Researcher: How does this 72-residue minibinder sit on its target, the co-chaperone HscB homolog from Neisseria meningitidis?

Starting design: SEAEEEERRMLKGFLRFPRRYRAGIPDNEFEKELIRAVLLYLRNAGYNRAYNIIKEELPEDLFDEIMEGYLQ

Target: MSQYFTLFRIEPAFDIDTENLEQTYRALAARFHPDKFASASAFEQKQAVMMSSTINDAYRTLKNPIDRAAYLLKTSGIDADAPEHTAFAPEFLMQQMEWRETLMEARAGNDLESLKNLDNEIRDEQEKLFCGLKQSFARQDYDTAAQQVRQGRFLDKLRNEISSAL

In silico complex, binder last:
Amino acid sequence: MSQYFTLFRIEPAFDIDTENLEQTYRALAARFHPDKFASASAFEQKQAVMMSSTINDAYRTLKNPIDRAAYLLKTSGIDADAPEHTAFAPEFLMQQMEWRETLMEARAGNDLESLKNLDNEIRDEQEKLFCGLKQSFARQDYDTAAQQVRQGRFLDKLRNEISSAL
Amino acid sequence: SEAEEEERRMLKGFLRFPRRYRAGIPDNEFEKELIRAVLLYLRNAGYNRAYNIIKEELPEDLFDEIMEGYLQ
Repeated sequence: MSQYFTLFRIEPAFDIDTENLEQTYRALAARFHPDKFASASAFEQKQAVMMSSTINDAYRTLKNPIDRAAYLLKTSGIDADAPEHTAFAPEFLMQQMEWRETLMEARAGNDLESLKNLDNEIRDEQEKLFCGLKQSFARQDYDTAAQQVRQGRFLDKLRNEISSAL
Repeated sequence: SEAEEEERRMLKGFLRFPRRYRAGIPDNEFEKELIRAVLLYLRNAGYNRAYNIIKEELPEDLFDEIMEGYLQ
């Protein structure tokens, strides 16, 4: 049983109700907020800090579809990020090189319109990837899911770099 | 041939990438992972001309770092 899903009282799955996840997070964070334990013993205060940290880590992992997928695979004994997992389709590699060239040029020129357009294009590709992950988990095709996680990490990182430049 | 066209496209796309990197653009782990994935694909597909051209475009220290543990 995976610890993070259990903490949020939801069944381990890729396709989860993210609105329910957020509502549960807000309730847990409020309940175990360290300020609620200001008059408690030193031991209880330490436990509250540890629980709050665990709640935040779990939410951060489960909120992001790629981190959620990687977590699910890891609890099933599959490390999607293992060093031997380096194969990608040539079309994916070519797309990554093109996007990174576009990013570098837009950053150098401080071209905010190009950055926003690139972000939207990558978001659309992420949505397709998430649909693929949903299908892979539904079919218990964990090898495909692991490959999709690796692709998703490239997309997440690129969007983070764009966000930093905006 | 289809293989020659694919090799040419991969090489063309990559050659702009390493030149920017050699111009002193800061390293990041993600770009290193992409470079590694491209090199491994080219080697495994038998695209040795493109592989060697890209290898020669990279600073030697960078190539060694990227490919550590992935060379025969």

Modeller: Every structure and binding outcome here is computed, not measured. On binder helix 1, Met10 and Phe14 meet a hydrophobic patch formed by target Leu93, Met94 and Met97, while Arg16 makes a salt bridge with target Glu101. On helix 2, Leu34, Val38 and Tyr41 share that patch, Ala37 faces target Phe88, and Phe30 lies against target Arg100 and Phe154.

Researcher: How does the first round, Arg16Leu+Glu31Tyr, fare?

Modeller: It scores below the start, which remains the parent sequence. Leu16 cannot keep the salt bridge to target Glu101, while Tyr31 touches target Arg100 as the glutamate did. The lost charge pair is a plausible cause, but neither mutation is tested alone.

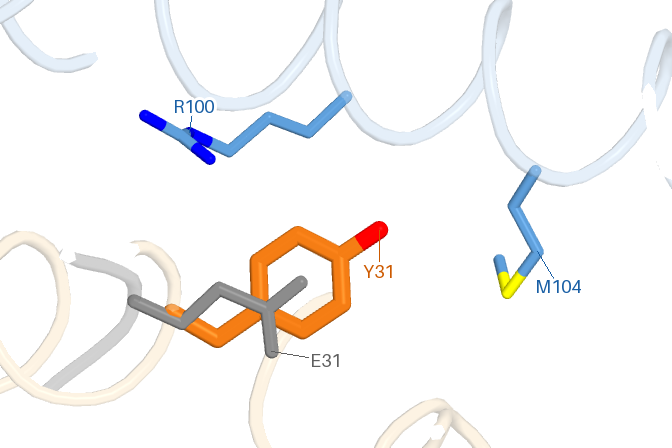
Glu31Tyr beside target Arg100 and Met104, with the old side chain gray, the new one orange and target residues blue. Throughout, dashed lines are the polar contacts of just the one model drawn; the description keeps to bonds found in a majority of the models.

Researcher: What about Phe14Glu+Leu40Tyr+Tyr70Val?

Modeller: That scores far below the parent sequence. The original residues touch target Met97, Thr86 and Pro83, but the variant cannot be placed reliably, so its contacts are unknown. A charge beside the hydrophobic patch may be part of the cost.

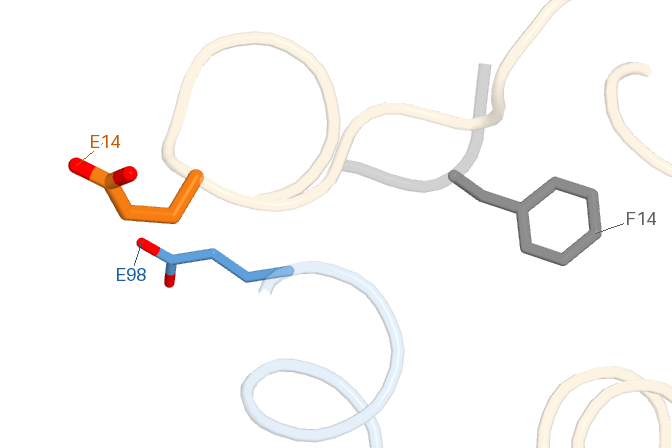
Phe14Glu near target Glu98, with the old binder overlaid on the new pose.

Researcher: And Arg20His, on helix 1?

Modeller: It scores above the start and becomes the parent sequence. Both side chains rest against target Met104. Histidine is shorter and mostly uncharged, but the contacts do not explain the gain.

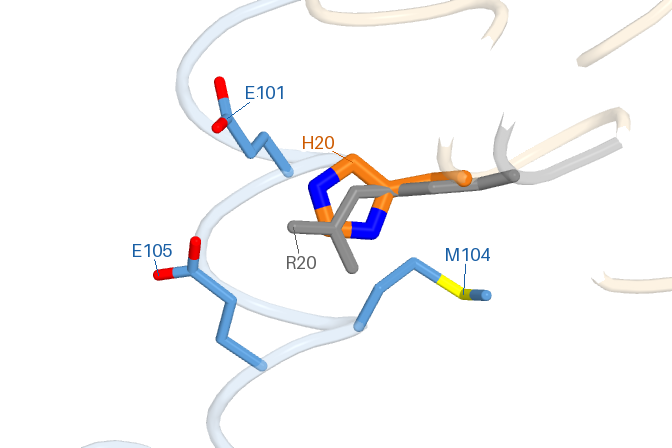
Arg20His with target Glu101, Met104 and Glu105.

Researcher: What does His20Arg+Ala37Leu+Asp64Arg do?

Modeller: It scores about level with the parent sequence, which stays. Arg20 forms a salt bridge with target Glu101 and a hydrogen bond to the backbone of target Arg100. Leu37 extends beyond target Phe88 to Thr86, Leu93 and Phe154, while binder Tyr41 loses target Leu93. Binder position 64 has no lasting contact either way. Gains and losses may cancel.

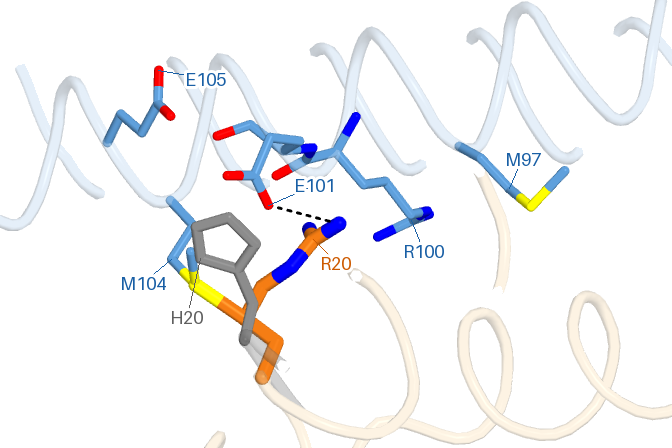
His20Arg among target Met97, Arg100, Glu101 and Met104.

Researcher: How about Val38Phe, on helix 2?

Modeller: This one scores slightly below the parent sequence. The ring keeps target Leu93 and Met97 and adds Met94, but binder Glu6, Arg9 and Met10 lose contacts nearby. The extra bulk may nudge helix 1 aside.

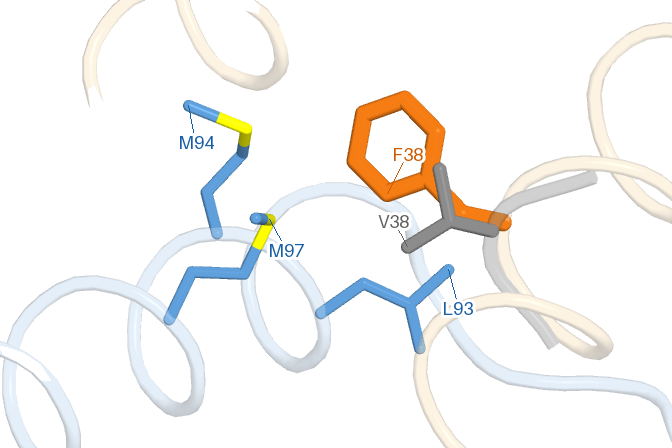
Val38Phe with target Leu93, Met94 and Met97.

Researcher: Where does Glu6Leu+Ala37Trp land?

Modeller: Far below the parent sequence. Leu6 keeps target Pro90 and adds Met94. Trp37 spreads from target Phe88 onto His85, Thr86 and Phe154, yet binder Phe14 and Phe17 both lose target Met97. Tryptophan may wedge the binder out of position, though its effect cannot be separated from that of Leu6.

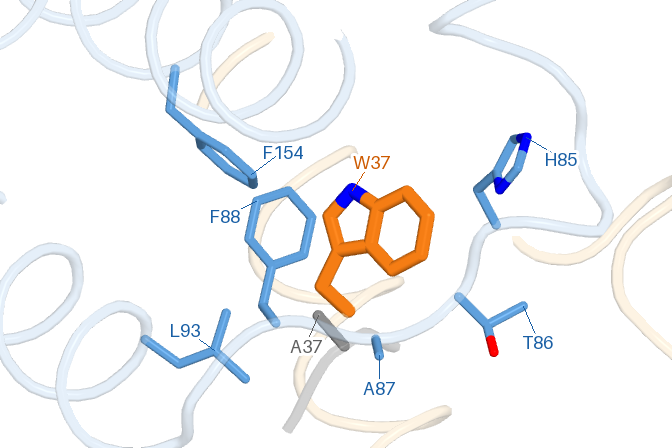
Ala37Trp with target His85, Thr86, Phe88 and Phe154.

Researcher: And Met10Phe alone?

Modeller: It scores a little below the parent sequence. Like methionine, the ring touches target Pro90, Leu93 and Met94, and it adds Met97. However, binder Glu6 and Arg9 lose target Pro90 and Met94, as with Val38Phe. A rigid ring may crowd its neighbours here.

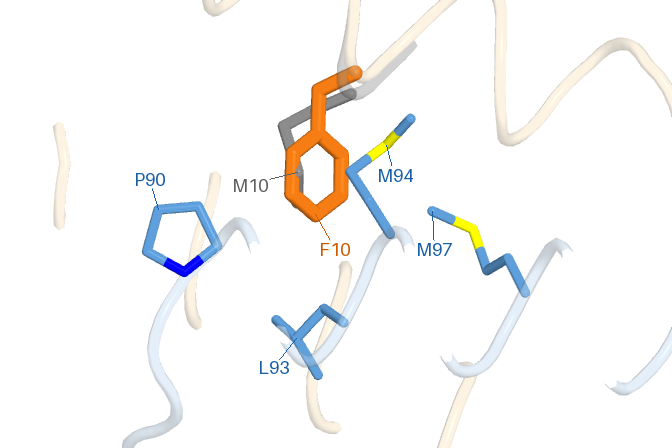
Met10Phe with target Pro90, Leu93, Met94 and Met97.

Researcher: What happens with Phe14Tyr+Leu34Trp?

Modeller: The pair scores far below the parent sequence. Tyr14 gives up target Met97 and finds no stable partner. Trp34 retains target Gln96 and Met97 and hydrogen-bonds to the Leu93 backbone. Binder Phe17 also leaves target Met97, suggesting that one or both larger side chains displace helix 1.

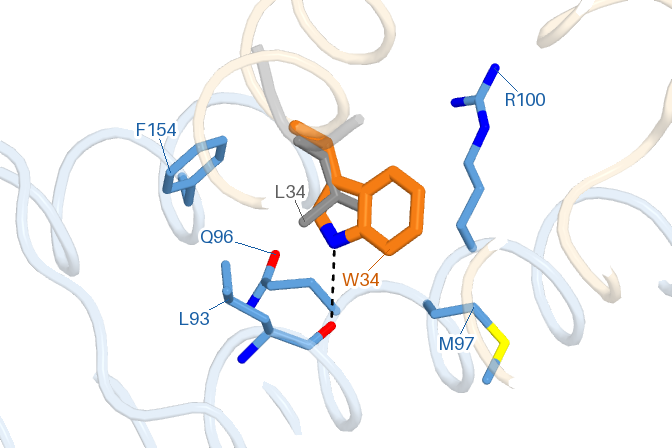
Leu34Trp with target Leu93, Gln96, Met97, Arg100 and Phe154.

Researcher: How does Phe30Leu, early in helix 2, compare?

Modeller: It scores below the parent sequence. Leucine keeps target Phe154 and Lys157 but trades Arg153 for Leu158, and binder Phe17 loses target Met97. Leucine may fit this partly charged surface less well than the flat ring does.

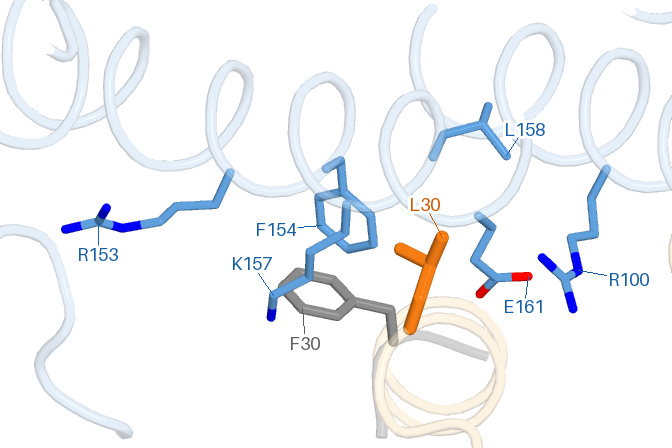
Phe30Leu with target Arg153, Phe154, Lys157 and Leu158.

Researcher: And His20Arg+Val38Thr?

Modeller: That round comes in below the parent sequence. Arg20 only grazes target Met104, and Thr38 scarcely reaches target Leu93 and Met97, which valine covered. A hydroxyl probably suits that greasy patch poorly, but undoing the earlier histidine gain could also account for the drop.

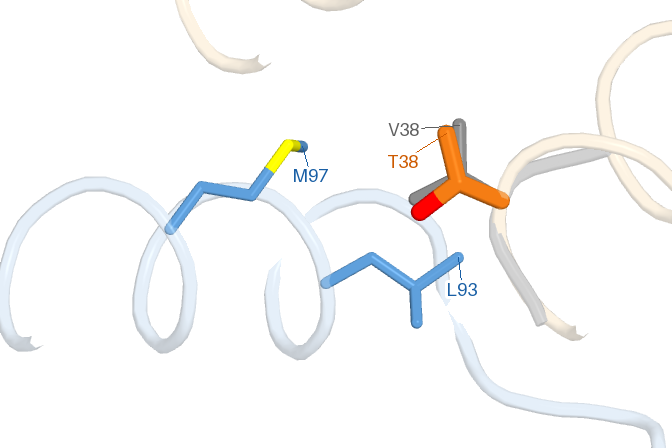
Val38Thr with target Leu93 and Met97.

Researcher: What about Arg9His, on helix 1?

Modeller: Histidine scores below the arginine of the parent sequence. Both touch target Met94, and the contacts offer no clear reason for the difference.

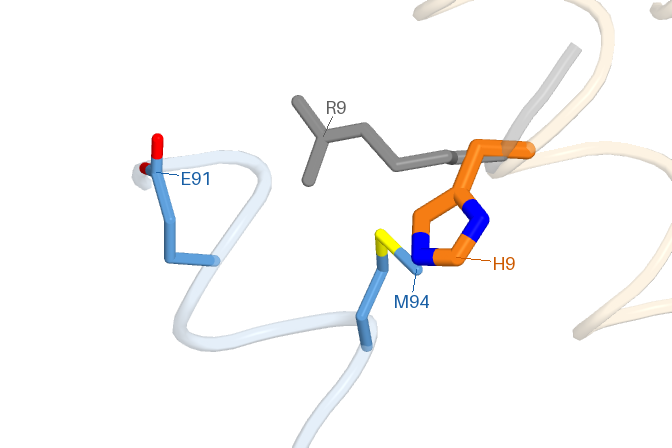
Arg9His with target Glu91 and Met94.

Researcher: What comes of His20Tyr?

Modeller: It scores roughly even with the parent sequence, so binder His20 stays. Tyrosine keeps target Met104 and adds a hydrogen bond to target Arg100. Meanwhile, binder Asn28 loses its hydrogen bond to target Glu161, which may offset that.

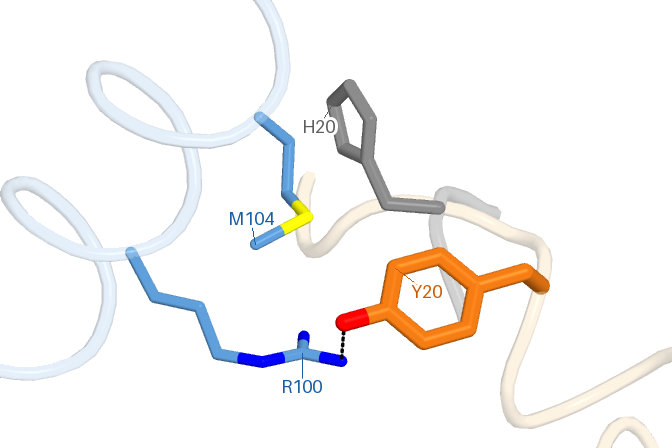
His20Tyr with target Arg100 and Met104, the old binder overlaid on the new pose.

Researcher: How does Phe14Ala+Glu68Lys do?

Modeller: It about matches the parent sequence and is not kept. Ala14 hardly reaches target Met97, and binder loop position 68 has no persistent contact before or after. Binder Met10 picks up target Met97, perhaps compensating, so the Phe14 ring seems dispensable.

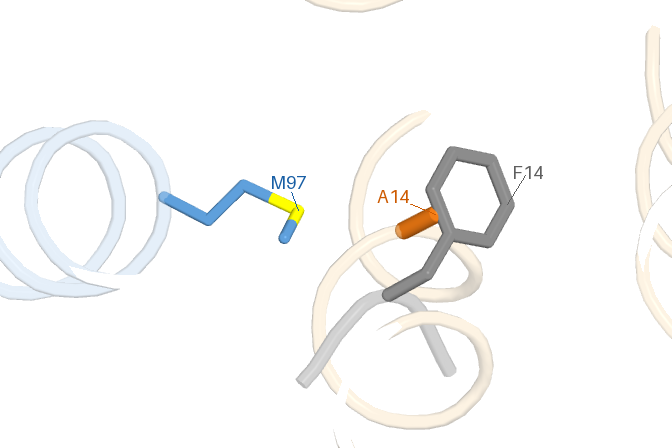
Phe14Ala with target Met97.

Researcher: And Met10Leu+Phe14Leu?

Modeller: Together they score above the parent sequence, and both carry forward. Leu10 keeps target Met94 but lets go of Pro90 and Leu93, while Leu14 holds target Met97. Binder Glu33 gains a salt bridge to target Lys157, although that also appears in lower-scoring variants. Leucine favors helices and may fit the methionines more neatly, but neither mutation can be credited alone.

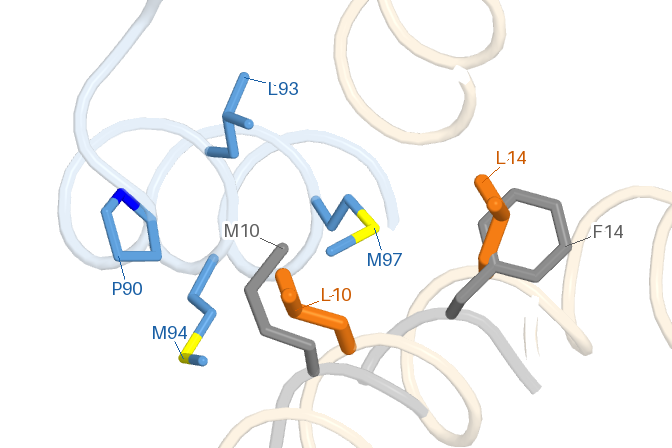
Met10Leu+Phe14Leu with target Pro90, Leu93, Met94 and Met97.

Researcher: What about His20Arg+Phe30Asn+Asn44Arg?

Modeller: This combination scores above the parent sequence and replaces it. Arg20 keeps target Met104 and adds a salt bridge to Glu101. Asn30 exchanges the ring's contacts with target Arg100, Phe154 and Leu158 for contact with Lys157 and a hydrogen bond to Glu161. Further along helix 2, where Asn44 had no regular partner, the longer Arg44 hydrogen-bonds to target Thr86 and touches Ala87. These polar pairings plausibly suit the rim of the site, though their separate contributions are unknown.

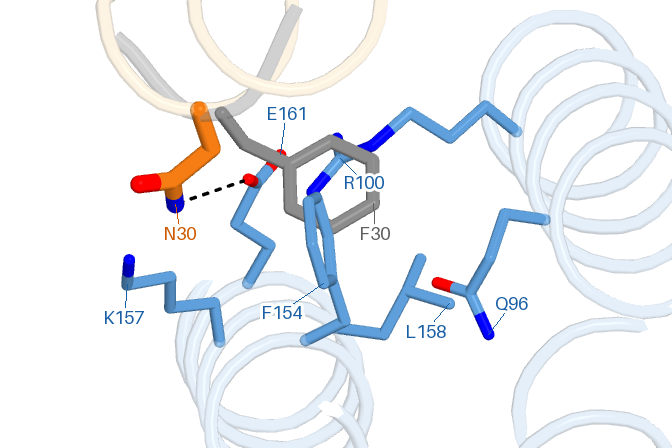
Phe30Asn with target Arg100, Phe154, Lys157 and Glu161.

Researcher: Which design is best overall?

Modeller: The one from that round: SEAEEEERRLLKGLLRFPRRYRAGIPDNENEKELIRAVLLYLRRAGYNRAYNIIKEELPEDLFDEIMEGYLQ

It scores far above the start, with a confidently predicted interface. It carries Met10Leu+Phe14Leu+Phe30Asn+Asn44Arg, and binder position 20 is arginine again.

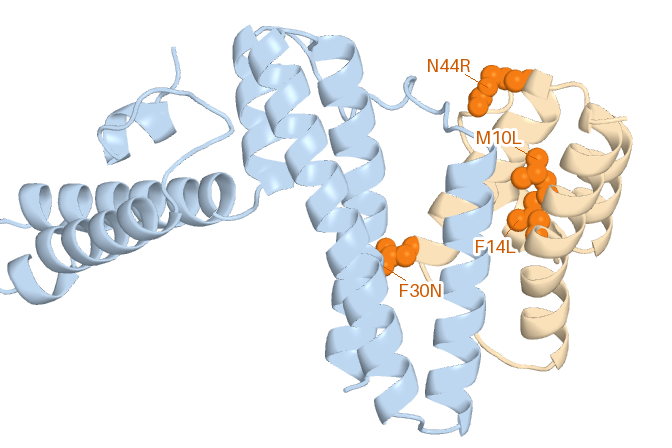
The final complex, with the target pale blue, the binder pale orange and side chains that differ from the start as orange spheres.

Researcher: So what does this target want from a binder?

Modeller: The predictions favor moderately sized hydrophobic side chains over target Pro90, Leu93, Met94 and Met97: binder Leu10, Leu14, Leu34 and Val38, flanked by Phe17 and Tyr41, with Ala37 against target Phe88.

Around that core, they favor matched polar partners. Binder Arg16 and Arg20 pair with target Glu101, binder Glu33 with target Lys157, binder Asn28 and Asn30 with target Glu161, and binder Arg44 with target Thr86. Context matters, since histidine scores above arginine at binder position 20 when nothing else changes.

The predictions weigh mildly against phenylalanine at binder positions 10 and 38, and more plainly against His9 and Leu30. Tryptophan at 34 or 37, Glu14, Thr38 and the loss of Arg16 also look unfavorable in the binder, though each appears only in combination. A side chain that touches more of this target does not necessarily improve predicted binding, especially when its neighbours lose their own contacts.